Designing a minibinder against a bacterial DUF4258 domain-containing protein

The target is a bacterial DUF4258 domain-containing protein: MTNRPHTLDHDVSEEEVEDVLLHPGEDRLGGEGSRVALGKTAGGRYLRVVYVPDPAPSSVFIVTAYELKGKPLAAYKRRLRRKRRR

The starting binder is: QAANIFLGAGAFYAQVEGMSPERAEMIVKILLATLEEMVEDDPEYQEIYKKVKEEVKGKSPREAIYILSEVFSRIEKIRDRKERENQ

Predicted starting complex, target first:
Amino acid sequence: MTNRPHTLDHDVSEEEVEDVLLHPGEDRLGGEGSRVALGKTAGGRYLRVVYVPDPAPSSVFIVTAYELKGKPLAAYKRRLRRKRRR
Amino acid sequence: QAANIFLGAGAFYAQVEGMSPERAEMIVKILLATLEEMVEDDPEYQEIYKKVKEEVKGKSPREAIYILSEVFSRIEKIRDRKERENQ
């Protein structure tokens, strides 16, 4: 059975990760030189995607990805709303 | 370019096996920092975090990556259960 990623969050698909990485609401520096992308998938789920650049050109390694829920989700939404204030 | 970031679980294992020791150590540090942020104030998650930190100390970086990656799945299941119970 190779149609499910067992070492990544098996509830998060490659397509969902792509949605967030292509159109992040937030993309910031993480720890140890990583990047952290936060965003909403086409299906309406909010994800946190932690990634680093690959040695290969124009590619990244997905360290982990998981759904943003609860307090972290609320905080992300507040940061987005603050960015839009006039 | 962006196509490489959408590889499945098989690609994850292959990339981890092909990593230099230095890169694997960096990934371990990133995973630990991410986990620490995720588990902040929840005592149930804090216990998991403490145990996994001790478990990975005696492991190679590759083994540590596999252990840490599975811990995220376990924490996700606990979060989902708690959210359902608090609905």

All the structures and binding effects described here are computed predictions, not measurements.

Where does F6M/R23K stand in predicted binding against the starting binder, our first working design? Behind it. The binder's Arg23, in helix 2, forms a salt bridge with target Asp54 and a hydrogen bond to the backbone of target Pro53. Lysine keeps the charge but makes neither link. Met6, in the opening loop, only grazes the target, and the pose shifts.

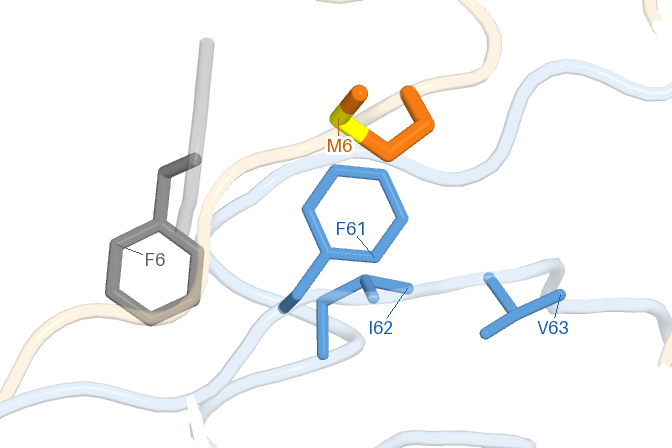
F6M near target Phe61, Ile62 and Val63, with the old binder laid onto the new pose, the old side chain gray, the new one orange and target residues blue. Throughout, dashed lines are the polar contacts of just the one model drawn; the discussion ignores those that don't recur across predictions.

What does G8N/R23Y do to predicted affinity? It lowers it. Tyr23 gives up both of arginine's polar links and just brushes target Val52 and Phe61. In the binder's loop, Asn8 loses the backbone hydrogen bond that glycine makes to target Glu14. Either loss could matter.

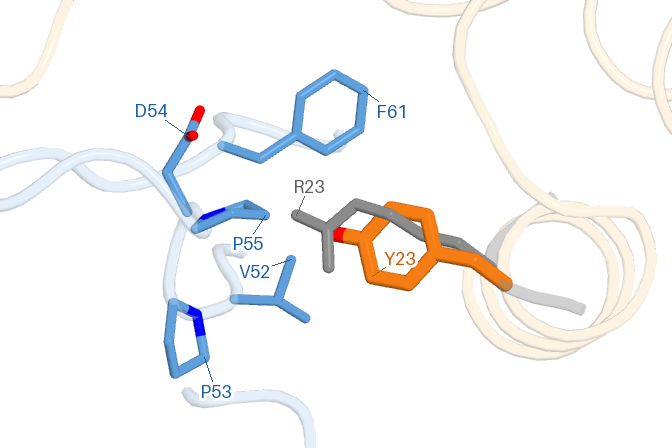
R23Y with target Val52, Pro53, Asp54 and Phe61.

Does F6T/R23I/I30L/E76K give the target a stronger partner? No, a far weaker one is predicted, with no reliable pose to inspect. The edits remove Arg23 and reshape the binder's Ile30, which rests against target Glu32, Ser34 and Val63, but the blame cannot be assigned among the four.

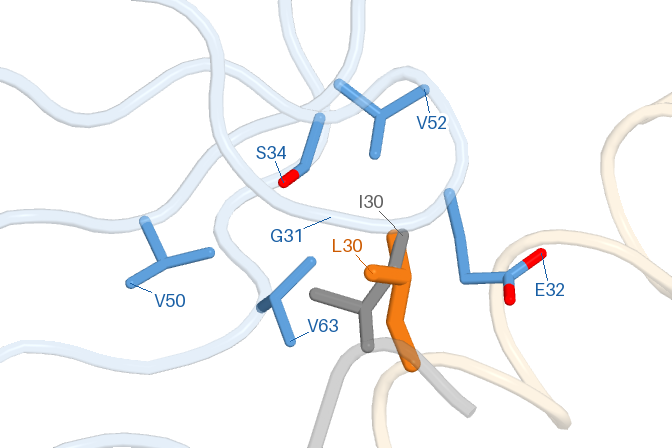
I30L with target Glu32, Ser34 and Val63.

Is A33R/T34E likely to hurt the interaction? No, it is predicted to help. In helix 2, Thr34 hardly reaches the target, whereas Glu34 forms a salt bridge with target Arg48, hydrogen bonds to Tyr66 and lies against Val50. A longer, acidic side chain seems well suited to that basic spot. The binder's Arg33 adds a contact with target Gly31, and both edits enter the working design.

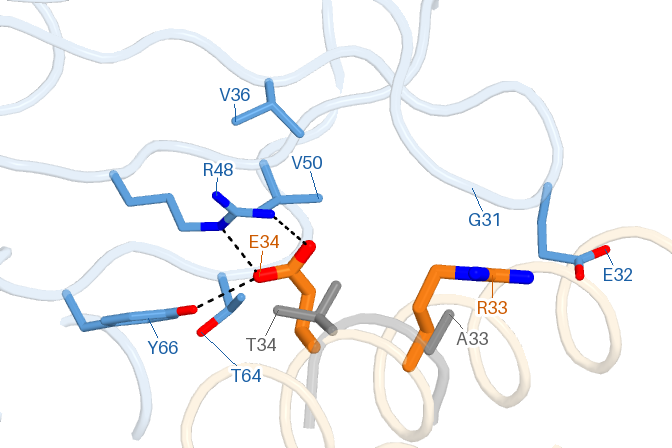
T34E and A33R with target Gly31, Arg48, Val50 and Tyr66.

Is F6Y/F12M/K29Q/S73E worth synthesizing for tighter binding? No, it is predicted to bind worse. The binder's Phe12, in helix 1, sits against target Phe61, and methionine loses that aromatic pairing. The pose shifts, with Tyr6 leaving target Glu14 and Val17 for Phe61. Gln29 keeps lysine's contact with target Glu32, and Glu73 adds little.

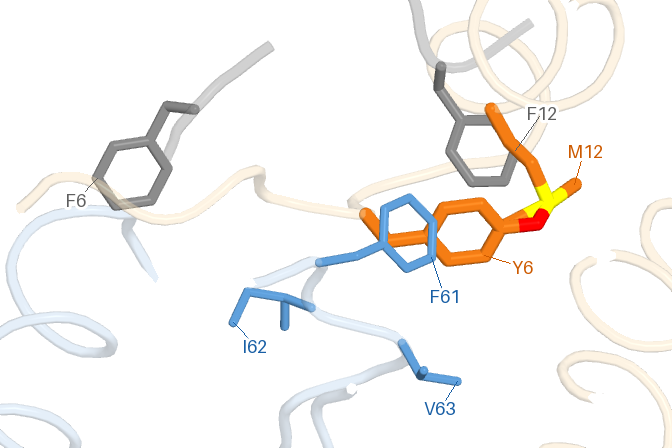
F6Y and F12M near target Phe61, Ile62 and Val63, with the old binder laid onto the new pose.

How does F6Y/R23Y/R79W compare with the working design? It falls behind in predicted binding. Tyr6 extends its packing to target Glu18 and Ile62, but Tyr23 again forfeits arginine's links. In helix 4, Trp79 loses Arg79's hydrogen bond to the backbone of target Glu67 and its contact with Lys69. The extra packing apparently cannot cover these losses.

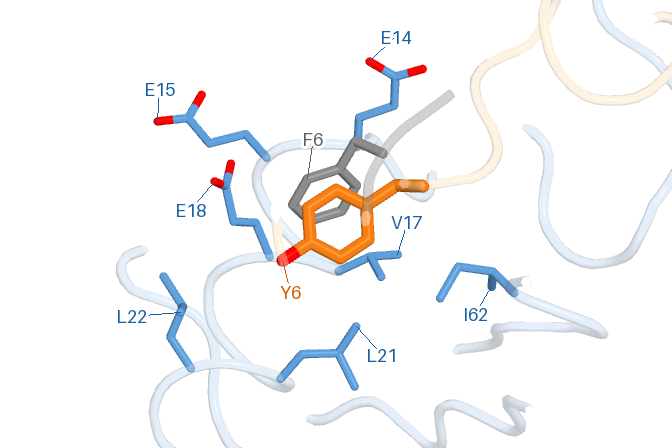
F6Y with target Glu14, Val17, Glu18 and Ile62.

What happens to affinity with L7V/R33E? Nothing meaningful, by prediction. Val7 gains a contact with target Ile62, while Glu33 draws back from target Gly31. Tolerance of this charge reversal hints that Glu34 supplies most of the earlier gain.

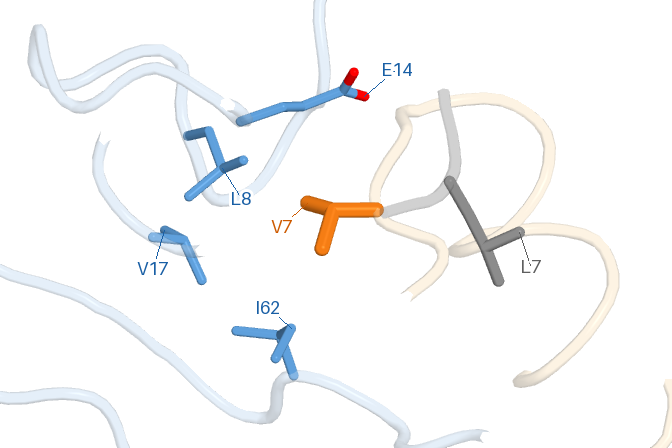
L7V with target Leu8, Glu14, Val17 and Ile62.

Would L7N/I27M/R33H make a stronger partner? No, the prediction is a weaker one. The binder's Ile27 fits against target Val52, Phe61 and Val63, a hydrophobic strand surface, and the more flexible methionine lets go of Val52. Asn7 and His33 change their contacts little, but the pose shifts and Arg23 loses its backbone hydrogen bond. Branched isoleucine may seat helix 2 better.

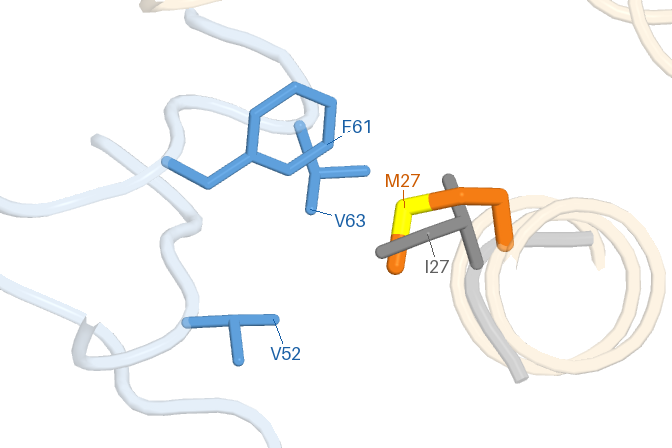
I27M with target Val52, Phe61 and Val63.

Should we expect A9S/E70S/E83D to hurt? No, the predicted interaction stays about the same. Ser9 leaves target Arg4, Ser70 leaves target His6, and the shorter Asp83 loses the salt bridge to target Lys69. These contacts appear dispensable, and the working design is unchanged.

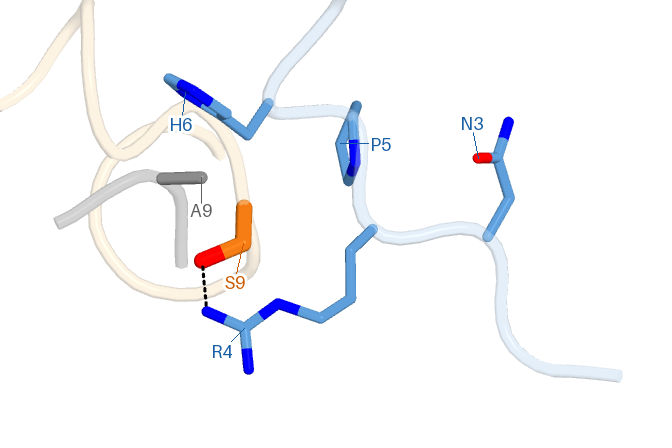
A9S with target Asn3, Arg4, Pro5 and His6.

Is A9Y/G10L/Q15W/K29N worth making? No, its predicted binding is worse. In helix 1, Tyr9 trades target Arg4 for Pro5, Leu10 finds no partner, and Trp15 spreads from target Phe61 onto Asp54 and Val60. Asn29 still meets target Glu32. Arg23 loses its salt bridge to target Asp54, perhaps because the bulky tryptophan crowds it.

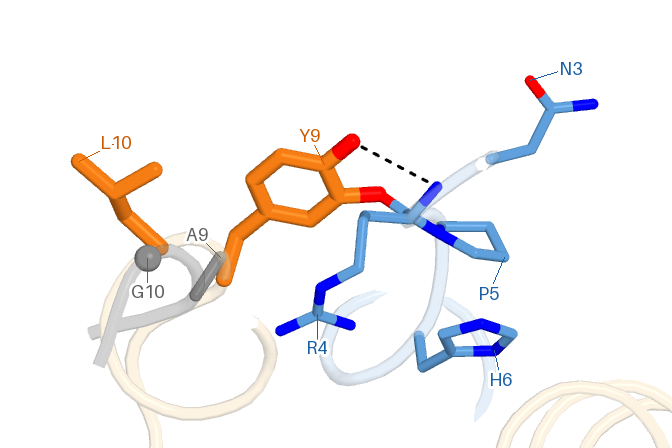
A9Y and G10L with target Asn3, Arg4, Pro5 and His6.

Where does K29N/E34M stand against the working design? Far behind in the prediction, without a trustworthy pose. Methionine cannot reproduce the binder's salt bridge to target Arg48 or its hydrogen bond to Tyr66. Since the previous candidate docks with Asn29, suspicion falls on Met34. Yet the starting binder docks with threonine there, so losing those links is probably not the whole explanation.

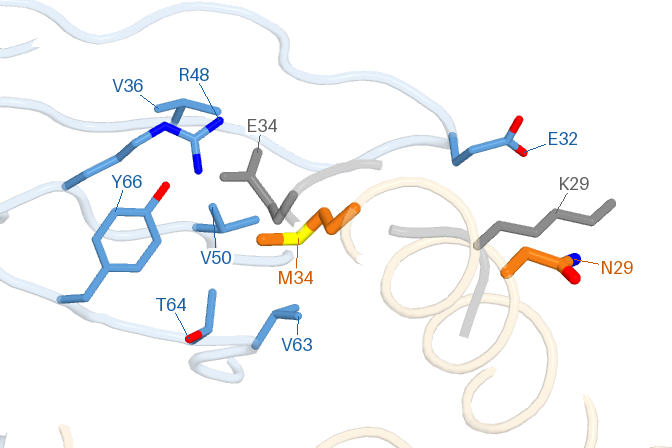
E34M and K29N with target Glu32, Arg48, Val50 and Tyr66.

What does M26R/M38V/E76L do to affinity? It is predicted to raise it. The binder's Glu76 sits near a like charge, target Glu67, and leucine removes that likely repulsion while packing against target His10 and Tyr66. In helix 2, Arg26 settles against the acidic target Glu32, and Val38 keeps methionine's contact with Tyr66. Their separate shares are unknown, and all three are carried forward.

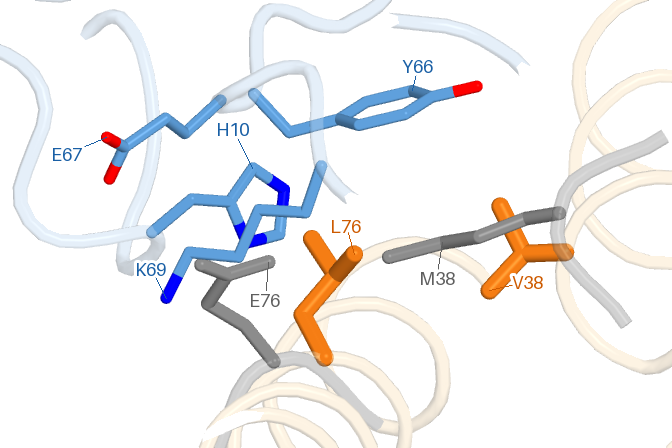
E76L and M38V with target His10, Tyr66, Glu67 and Lys69.

Does N4S/E83H offer the target a stronger partner? No, an equivalent one is predicted. Ser4 loosens the binder loop's contact with target Ser59, and His83 lies against target Lys69 as glutamate does. Neither end of the binder seems very demanding.

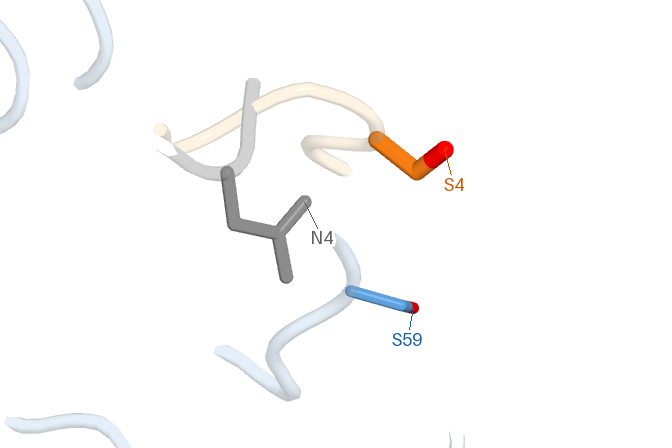
N4S beside target Ser59, with the old binder laid onto the new pose.

Is F12L/F72M/D80R likely to do harm? Yes, it is predicted to weaken binding. Leu12 loses the contact with target Phe61. In helix 4, Phe72 packs against target His10, Thr64 and Tyr66, while Met72 only skims Thr64. Arg80 swaps a salt bridge with target Lys69 for one with Asp11, and the pose shifts, as in the other candidate lacking Phe12.

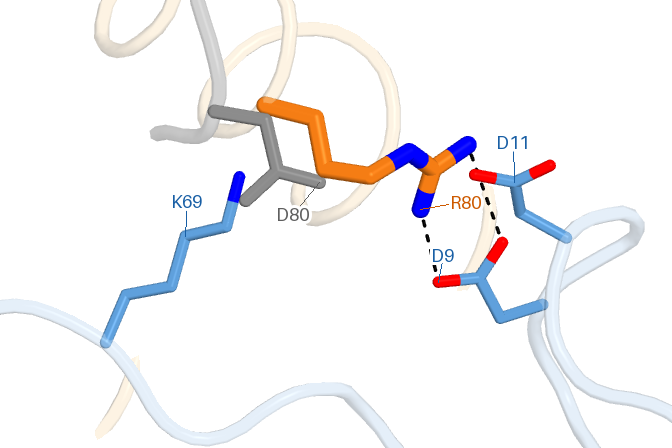
D80R with target Asp9, Asp11 and Lys69.

Is L7A/E34D/E37K worth synthesizing for a tighter grip? Probably not, as predicted binding looks unchanged. Ala7 gives up its packing, and Lys37 brings a like charge near target Arg48. Asp34 loses target Val50 but keeps the links to Arg48 and Tyr66, suggesting that the acidic group matters more than its reach.

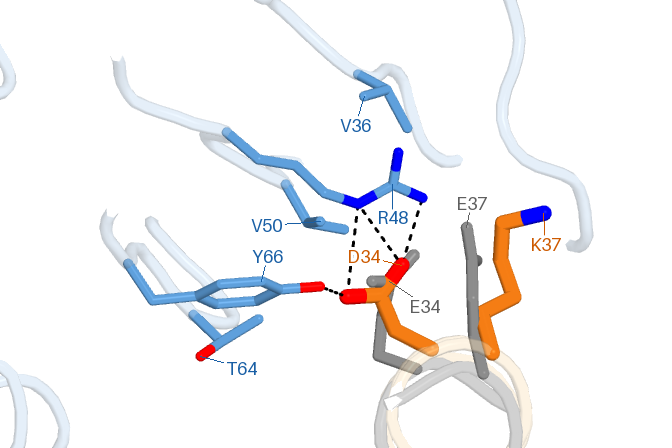
E34D and E37K with target Arg48, Val50 and Tyr66.

How does N4T/S73Q/R79K/D80E compare with the working design? It trails in predicted binding. Gln73 gains a hydrogen bond to the backbone of target Thr7, but Lys79 loses arginine's hold on target Glu67 and Lys69, and Thr4 slips off target Ser59. Glu80 keeps the salt bridge to Lys69 while nearing the like-charged Glu67, which may add to the cost.

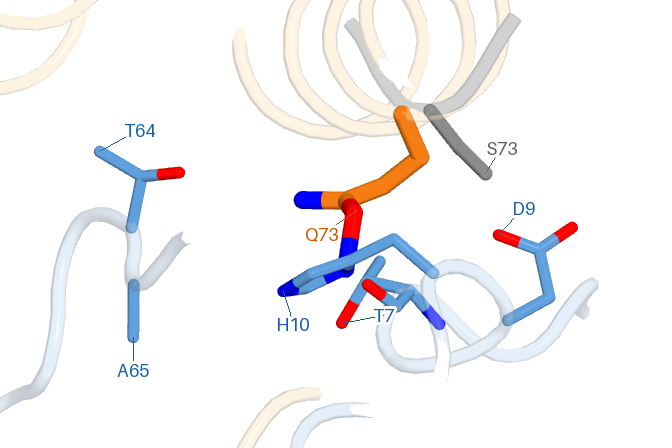
S73Q with target Thr7, Asp9 and His10.

How does V71A/F72M/K77E/D80R affect affinity? It raises the predicted affinity. Arg80 forms a salt bridge with target Asp9 and rests on Asp11, a good charge match for this acidic loop. Met72 packs against target Thr64 and Tyr66, while Ala71 and Glu77 make no lasting contact. All four edits join the working design. F72M/D80R also appears in the weaker candidate with F12L, which casts suspicion on Leu12, though Ala71 and Glu77 could help indirectly.

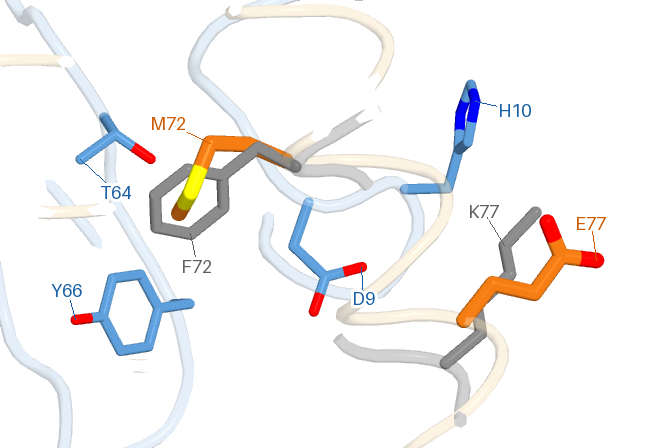
F72M and K77E with target Asp9, His10, Thr64 and Tyr66.

Does E17A/V56I make a stronger partner? No, the two are predicted to be about equal. These binder positions, in helices 1 and 3, stay clear of the target before and after, so little change makes sense.

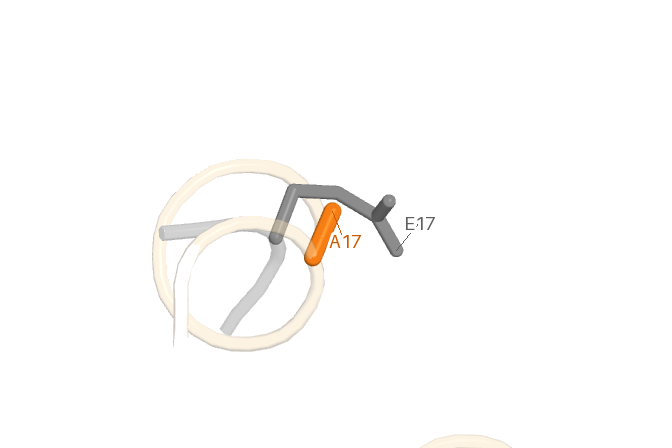
E17A, with no target residue close enough to be drawn.

Will Q1N/L7D hurt the interaction? No, predicted binding holds steady. Asn1 loses the contact with target Leu22, and Asp7 trades packing on target Leu8 and Glu14 for a like charge near Glu14. The contacts do not explain why this costs so little, though a loop may adjust easily.

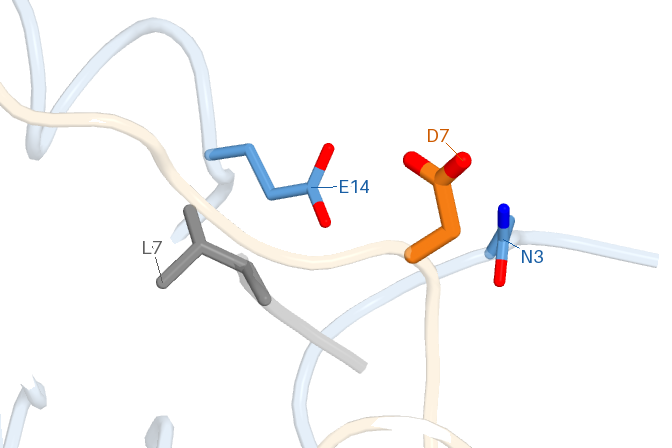
L7D near target Asn3 and Glu14, with the old binder laid onto the new pose.

The best design overall combines A33R/T34E, M26R/M38V/E76L and V71A/F72M/K77E/D80R. It has a confidently modelled interface and is predicted to bind far better than the starting binder.

Its sequence is: QAANIFLGAGAFYAQVEGMSPERAERIVKILLRELEEVVEDDPEYQEIYKKVKEEVKGKSPREAIYILSEAMSRILEIRRRKERENQ

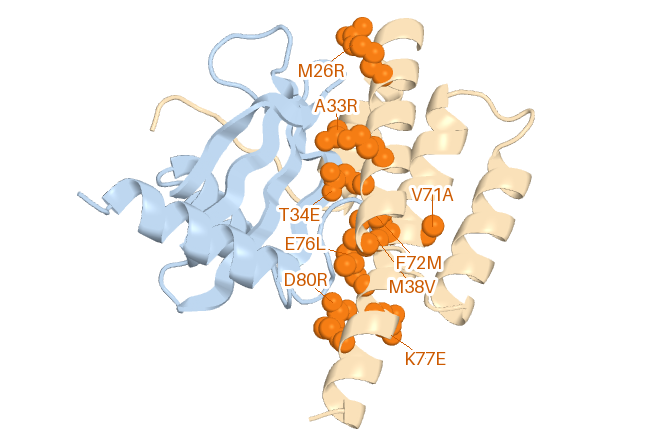
The final complex, with the target pale blue, the binder pale orange and side chains that differ from the start as orange spheres.

For this target, the predictions favor a hydrophobic center bordered by matched charges. On the binder, that means aromatic Phe12 against target Phe61, and branched Ile27 and Ile30 on the strands around target Val63. They favor arginine at binder position 23 for target Asp54 and the Pro53 backbone, and glutamate or aspartate at 34 for target Arg48 and Tyr66. Along helix 4, the favored combination has hydrophobic side chains at 72 and 76 against target Tyr66, Arg79 at the backbone of target Glu67, and Arg80 facing target Asp9 and Asp11.

The predictions argue against replacing Arg23 or Phe12, putting methionine at 34, adding bulk along helix 1 and placing acidic side chains near target Glu67, although each lesson comes from edits made in groups. Binder positions 1, 7, 33 and 83 look more forgiving.